The target is the RNA polymerase sigma factor 54 core-binding domain-containing protein from Rhizobacter sp. Root404.

Target sequence: MHAHLRAQAERLPLPEAERTLVGTIIDALDDDGYFRQDLADVAARAGLDLERDYFELNTALRLVQSLQPAGVGARTLAESALLQMRRRVRGAAARRASPGSTRDPR

Starting nanobody, numbered sequentially along the chain: QVQLVESGGGLVQAGGSLRLSCAASRRTFDLLGMAWFRQAPGKEREFVAKINRFEGTTTYGDSVKGRFTISRDNAEYLVYLQMDSLKPEDTAVYYCAADVLYDDGTDPDDFDYWGQGTQVTVSS

Here is the predicted structure of the unmutated complex.
């Protein structure tokens, strides 16, 4: 799970600080891919403060939640179900609507 | 905390031009991809244009290709939509949106941050 997520994140053109946060969140996932740790504790490990740096931390978490498989990075089973539902709709629409407009994220 | 503010909407005659602006915070502009969507009365929200955050690569909806141009001013953290050769069918509320994901999605459900919208009305 973790190595697969890191490989995906490495293909994204992220600034170094954001890449570090994404890696920290990936490392904090349990073996089933859930984010069960306290985001404040994860922030402190990265030398950040949750209240001050909430946008960056939440953006990094949301970016991890966008990776494969659908539902990864969810904090609860209910959130995982919502993420999987959105991914199913997005995947179907992208395949049908715009085969030539998708950009390789490399 | 993320705020997107559209401006430049209004009434314009068919064949005319209009330029919309979207003001974004520095953090939004540096961390997210930016797009325009529109919604006409009784229709679903339609993708108009997207510009990625790093390479400046642009993508357009089929109905606006060749007439609309998305661009960015990195110094002012602004995204523009230049709309030329406007038609009555372009009448809609236009929304600026920001994408947490990387740039390949055009489904409005994949965009996490939205402006309030600005009305564009094209009269015949």
């Amino acid at each position: 799970m973790h190595a697969h997520l890191r490989a995906q994140a490495e293909r994204l053109p992220l600034p170094e600080a954001e890449r570090t946060l994404v890696g920290t969140i990936i490392d904090a996932l349990d073996d089933d891919g859930y984010f069960r740790q306290d985001l404040a504790d994860v922030a402190a490990r990265a030398g950040l403060d949750l209240e001050r740096d909430y946008f960056e931390l939440n953006t990094a978490l949301r970016l991890v939640q966008s990776l494969q498989p659908a539902g990864v990075g969810a904090r609860t089973l209910a959130e995982s179900a919502l993420l999987q539902m959105r991914r199913r709709v997005r995947g179907a629409a992208a395949r049908r609507a715009s085969p030539g407009s998708t950009r390789d994220p490399r | 905390q993320v705020q997107l503010v559209e401006s430049g909407g209004g009434l314009v005659q068919a064949g005319g031009s209009l330029r919309l602006s979207c003001a974004a915070s520095r953090r939004t502009f540096d961390l997210l991809g930016m797009a325009w969507f529109r919604q006409a009365p009784g229709k679903e929200r339609e993708f108009v244009a997207k510009i990625n955050r790093f390479e400046g690569t642009t993508t357009y909806g089929d109905s606006v290709k060749g007439r609309f141009t998305i661009s960015r001013d990195n110094a002012e953290y602004l995204v523009y939509l230049q709309m030329d050769s406007l038609k009555p069918e372009d009448t809609a509320v236009y929304y600026c949106a920001a994408d947490v994901l990387y740039d390949d999605g055009t489904d409005p459900d994949d965009f996490d941050y939205w402006g309030q919208g600005t009305q564009v009305t094209v009269s015949s």

All the structures and changes in binding described here are computed rather than measured.

The first variant changes L to Y at position 31 and N to D at position 52, and predicted binding weakens relative to the starting design. In CDR1, L31 rests against target F55, while N52 in CDR2 has no steady partner. The variant cannot be placed reliably on the target, and either mutation could be responsible.

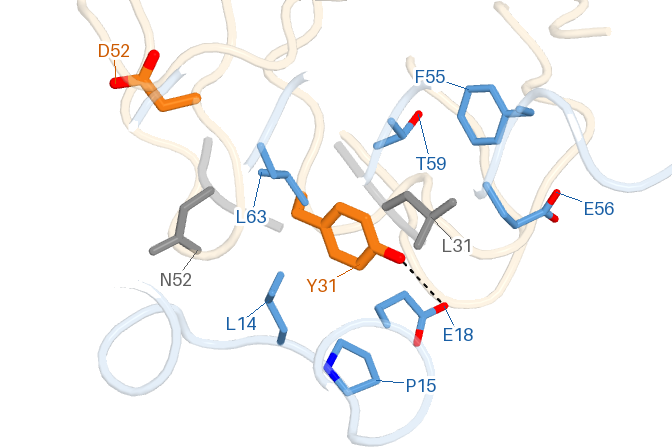
L to Y at position 31 and N to D at position 52 near target E18 and F55, with old side chains gray, new ones orange and target residues blue. In every panel, a dashed line is a polar contact in that particular model; the discussion ignores those that don't recur across predictions.

F to I at position 54 is evaluated next, and the prediction is unfavorable. This CDR2 phenylalanine lies against target P13, and with isoleucine no convincing pose emerges. A flat ring probably covers the proline better than a branched chain does.

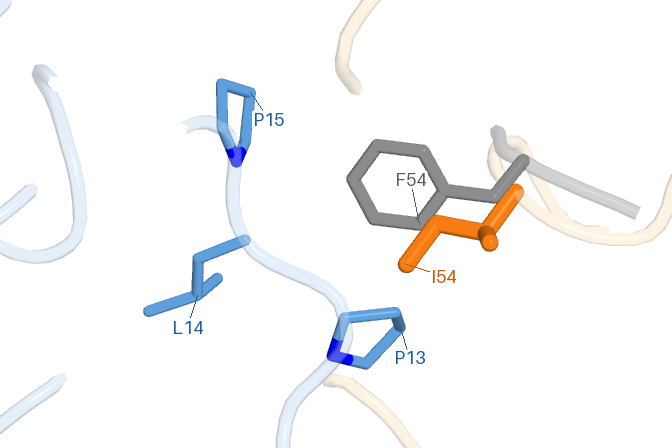
F to I at position 54, laid onto the earlier pose beside target P13, L14 and P15.

Checked in silico, V to P at position 100 with Y to L at position 102 looks like an upgrade. In CDR3, proline keeps valine's contacts with target T59 and R62. Where tyrosine met only target L12, leucine also reaches L63 and S66, and its backbone hydrogen bonds to S66. The nanobody shifts, bringing its Q1 to target Y54 and its R26 to target R52 and F55, while its D109 loses a backbone hydrogen bond to target R86. Leucine may fit this largely nonpolar patch better, and proline may stiffen the loop, but their effects cannot be separated. Both are carried forward.

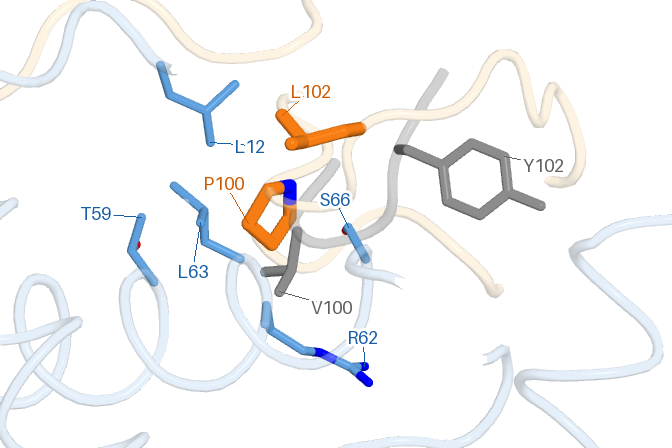
V to P at position 100 and Y to L at position 102 near target L12, T59, R62, L63 and S66, with the old binder laid onto the new pose.

Modelled binding after D to I at position 30 and D to E at position 109 is weaker than for the best design so far. D30 in CDR1 touches target P15, whereas D109 in CDR3 now has no steady contact. The new pose is too uncertain to explain the loss.

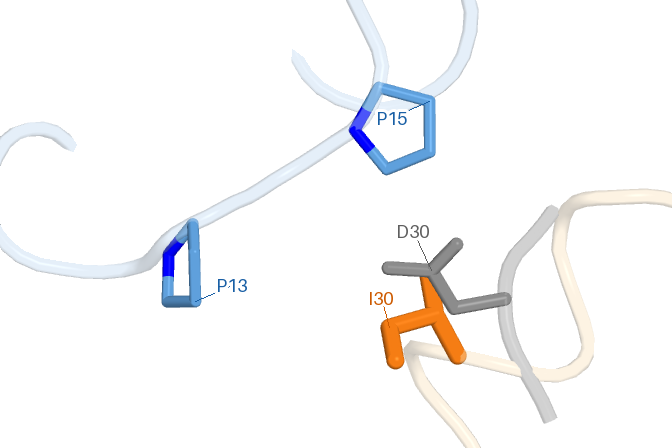
D to I at position 30, laid onto the earlier pose near target P13 and P15.

With F to H at position 54 and L to F at position 101, predicted binding is essentially unchanged. The binder's F54 covers target L12, P13 and L14, but histidine only grazes P13. In CDR3, phenylalanine keeps leucine's contact with target R62 and adds L83 and R86. The pose moves, giving binder D103 a salt bridge to target R87 but lifting binder F29 off target E18 and F55. Gains and losses may cancel, and neither mutation is kept.

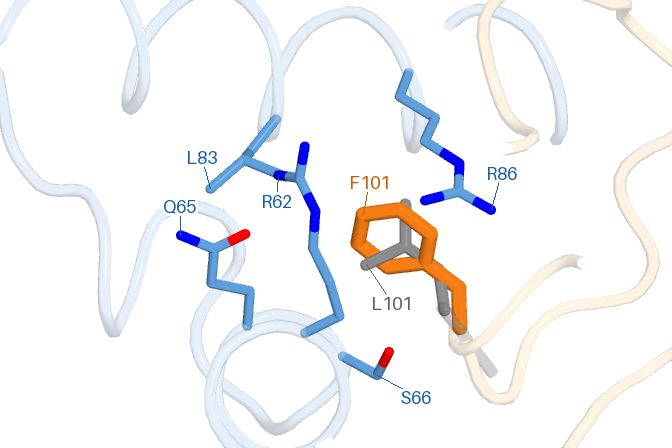
L to F at position 101, with target R62, L83 and R86.

D to I at position 30 is evaluated alone, and the computed call is unfavorable. Aspartate sits against target P15, and isoleucine again leaves no dependable pose. This mutation is therefore costly even without the one at 109, perhaps because the site suits a small polar group.

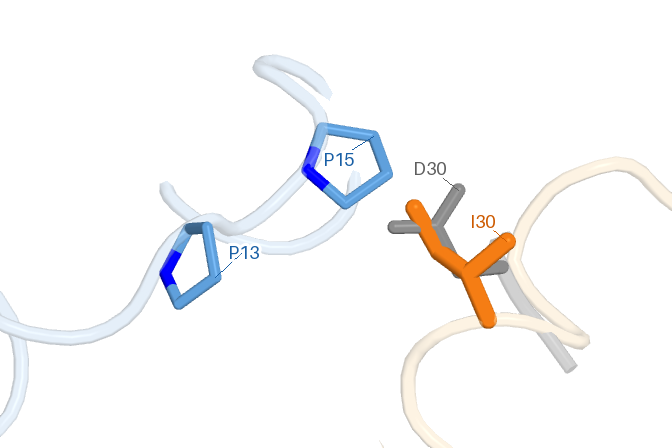
D to I at position 30, superimposed on the earlier pose beside target P13 and P15.

In silico, F to N at position 29 looks like a downgrade. The CDR1 ring lies against target E18, F55 and E56, while asparagine merely brushes P15. Binder T28 picks up target F55, but binder D30 comes close to the similarly charged target E18. Lost packing and charge repulsion plausibly both contribute.

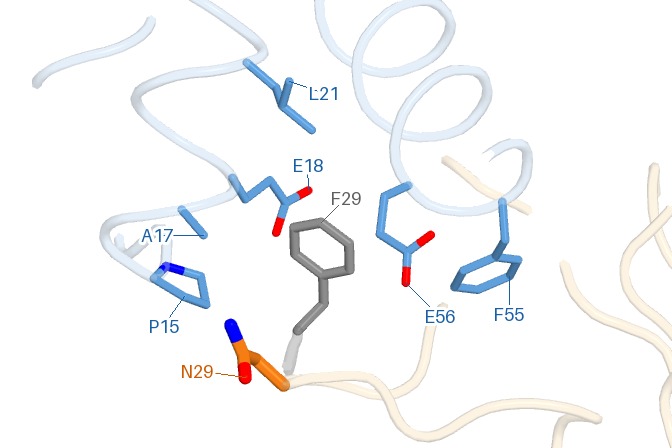
F to N at position 29, among target P15, E18, F55 and E56.

Binding after D to Y at position 103 is expected to be weaker. This CDR3 aspartate has no steady partner in the best design so far, and the variant has no trustworthy pose, so the contacts offer no explanation. Losing a negative charge near the target's arginines may matter.

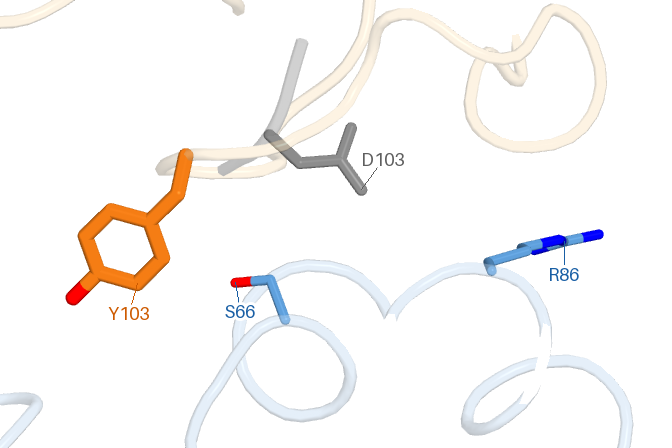
D to Y at position 103, with target S66 and R86.

For R to N at position 26 with Y to W at position 113, predicted binding is greatly weakened. R26 in CDR1 forms a salt bridge with target E56, lies against F55 and hydrogen bonds to the R52 backbone. Y113 in CDR3 also rests on target F55, hydrogen bonding to its backbone and to N58 and T59. The variant cannot be placed with confidence. Asparagine lacks arginine's reach and charge, and tryptophan lacks tyrosine's hydroxyl, so either could account for the drop.

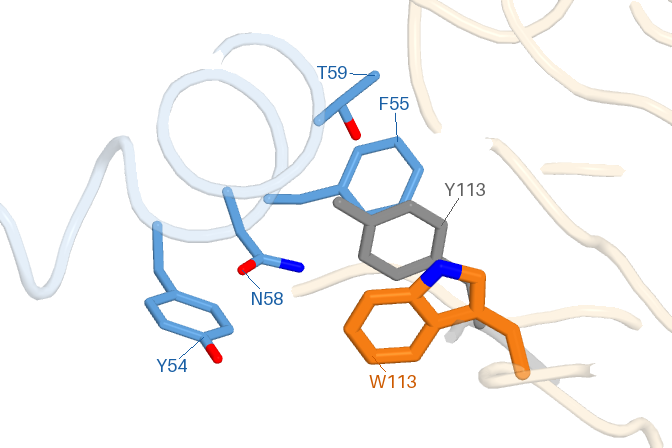
Y to W at position 113, beside target Y54, F55, N58 and T59.

F to W at position 29 and D to S at position 112 are assessed together, and the prediction is unfavorable. Beforehand, binder F29 contacts target E18, F55 and E56, and D112 in CDR3 makes a hydrogen bond to target N58 and a salt bridge to R62. Afterward the pose is uncertain. Tryptophan may be too large, or serine's lack of charge may be the problem.

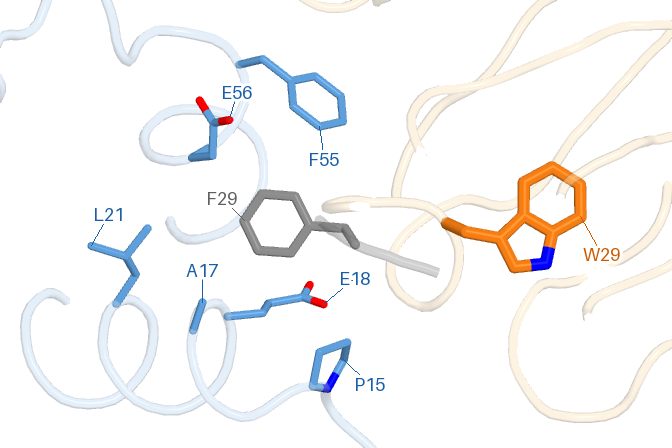
F to W at position 29, laid onto the earlier pose near target E18, F55 and E56.

Checked computationally, L to Y at position 102 with G to A at position 105 looks like a step down. The restored tyrosine gives up leucine's hold on target L12, L63 and S66 and only skims R90. The nanobody shifts, and its V2 and F29 leave target F55. Neither residue at 105 makes steady contact, which points toward 102, although replacing glycine could also reshape CDR3.

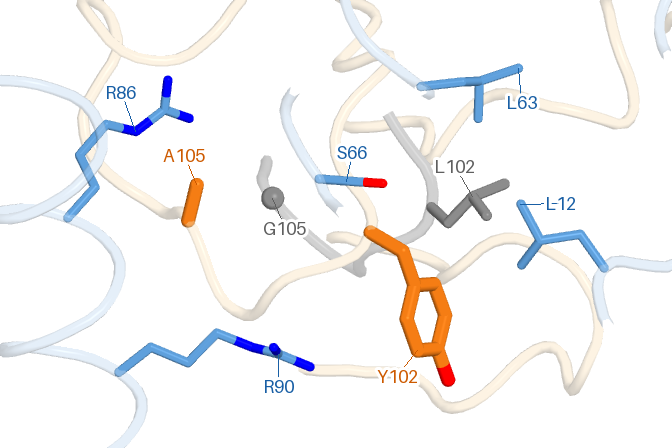
L to Y at position 102 and G to A at position 105, with target L12, L63, S66 and R90.

Computed binding after R to I at position 26 and D to E at position 104 is weaker. Isoleucine cannot reproduce arginine's salt bridge to target E56 or its hydrogen bond to R52, and D104 in CDR3 has no steady contact to lose. The arginine is the likelier cause, though there is no reliable pose or single mutation to confirm it.

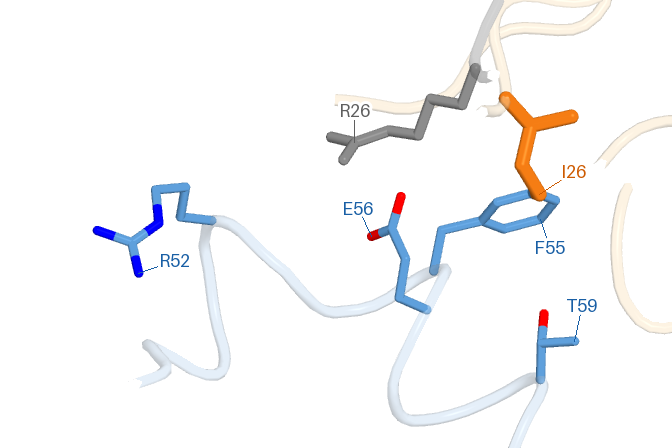
R to I at position 26, near target R52, F55 and E56.

D to S at position 30 leaves predicted binding about the same. Serine drops aspartate's contact with target P15, binder F54 loses target L12, and binder D112 settles against target R62. The charge at 30 thus seems dispensable when the replacement is small and polar. The best design so far keeps its aspartate.

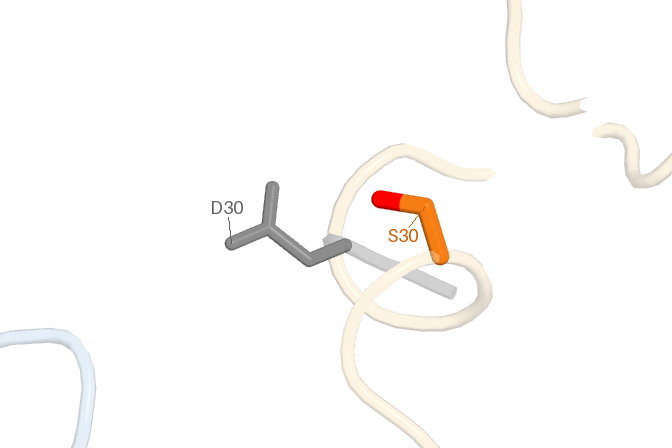
D to S at position 30, with the old binder laid onto the new pose and no target residue close enough to draw.

L to S at position 101 is evaluated, and the prediction is strongly favorable. Leucine leans on target R62, whereas serine only lightly touches R62 and S66. The gains appear elsewhere: binder R26 and D103 form salt bridges with target D53 and R87, respectively, and binder F29 reaches target A17. A small polar residue may suit these charged surroundings and let both loops seat more closely. The serine is carried forward.

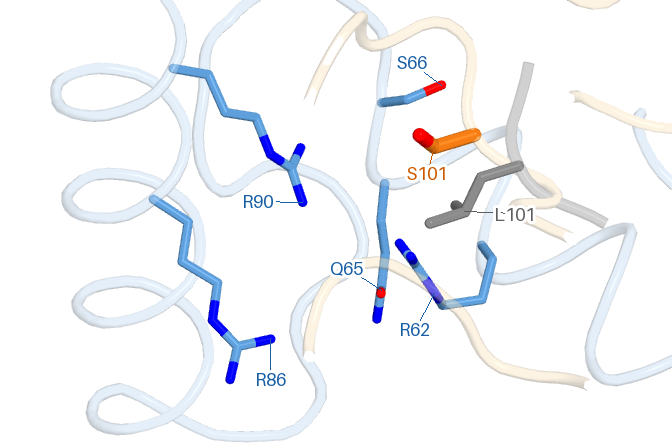
L to S at position 101, among target R62, S66, R86 and R90.

In the model, D to Y at position 30 looks like a downgrade from the best design so far. Tyrosine scarcely reaches target P15, which aspartate contacted, and binder L31 takes up that contact. Binder R26 loses its salt bridge to target D53, and binder T28 lets go of target E56. As with isoleucine, a bulkier, more hydrophobic residue may unsettle CDR1.

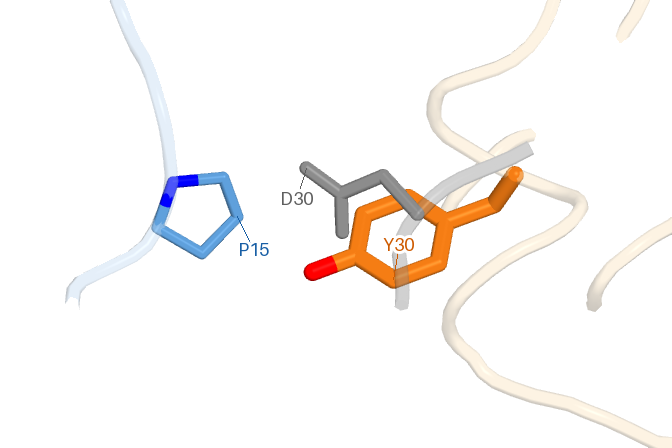
D to Y at position 30 beside target P15, with the old binder laid onto the new pose.

Predicted binding after F to Y at position 29 and R to K at position 53 is much weaker. Tyrosine keeps none of phenylalanine's contacts with target A17, E18, E56 and T59. In CDR2, lysine loses arginine's salt bridge to target E18 and just grazes L63. The pose shifts, and although binder R27 pairs with target E56, binder R26 loses its polar links to target R52, D53 and E56. Both mutations look conservative, and either could drive the rearrangement.

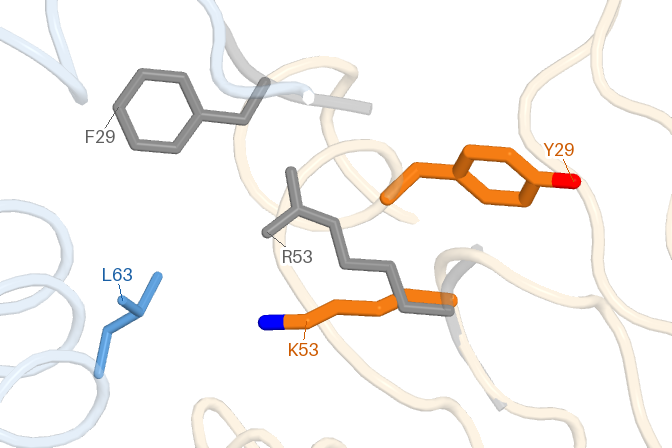
F to Y at position 29 and R to K at position 53 with target L63, the old binder laid onto the new pose.

The best design overall carries V to P at position 100, L to S at position 101 and Y to L at position 102. It is predicted to bind far better than the start, with moderate confidence in the modelled interface.

Final sequence: QVQLVESGGGLVQAGGSLRLSCAASRRTFDLLGMAWFRQAPGKEREFVAKINRFEGTTTYGDSVKGRFTISRDNAEYLVYLQMDSLKPEDTAVYYCAADPSLDDGTDPDDFDYWGQGTQVTVSS

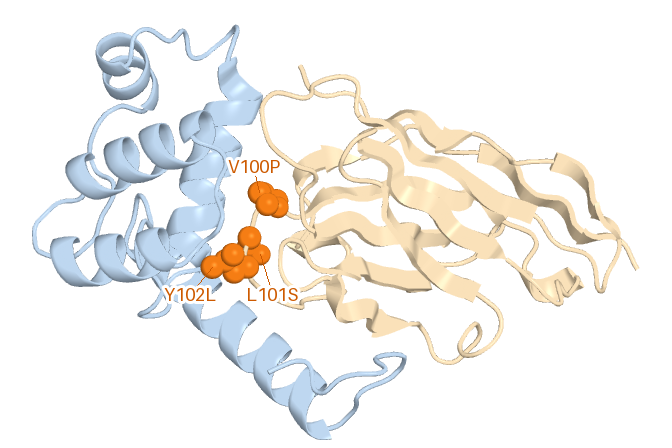
The final complex, with the target pale blue, the binder pale orange and side chains that differ from the start as orange spheres.

The predictions favor a binder that complements the target's charges. Binder R26 faces target D53 and E56, binder R53 faces target E18, and the CDR3 aspartates at 99, 103, 110 and 112 meet target R62, R87 and R90. Aromatic residues supply much of the packing, with binder F29 against target A17, E18, E56 and T59, and binder F54 over target L12 to L14. Binder Y113 joins V2 and L32 around target F55 and adds hydrogen bonds. Along the target helix from T59 to S66, the preferred CDR3 has proline at 100, a small polar residue at 101 and leucine at 102, although only the serine's benefit is isolated.

The predictions argue against bulky hydrophobic residues at binder position 30, replacing the rings at 29 or 54 with nonaromatic side chains, and tyrosine at 103. Binder R26, R53, D112 and Y113 also seem best left alone, though that evidence comes only from paired mutations.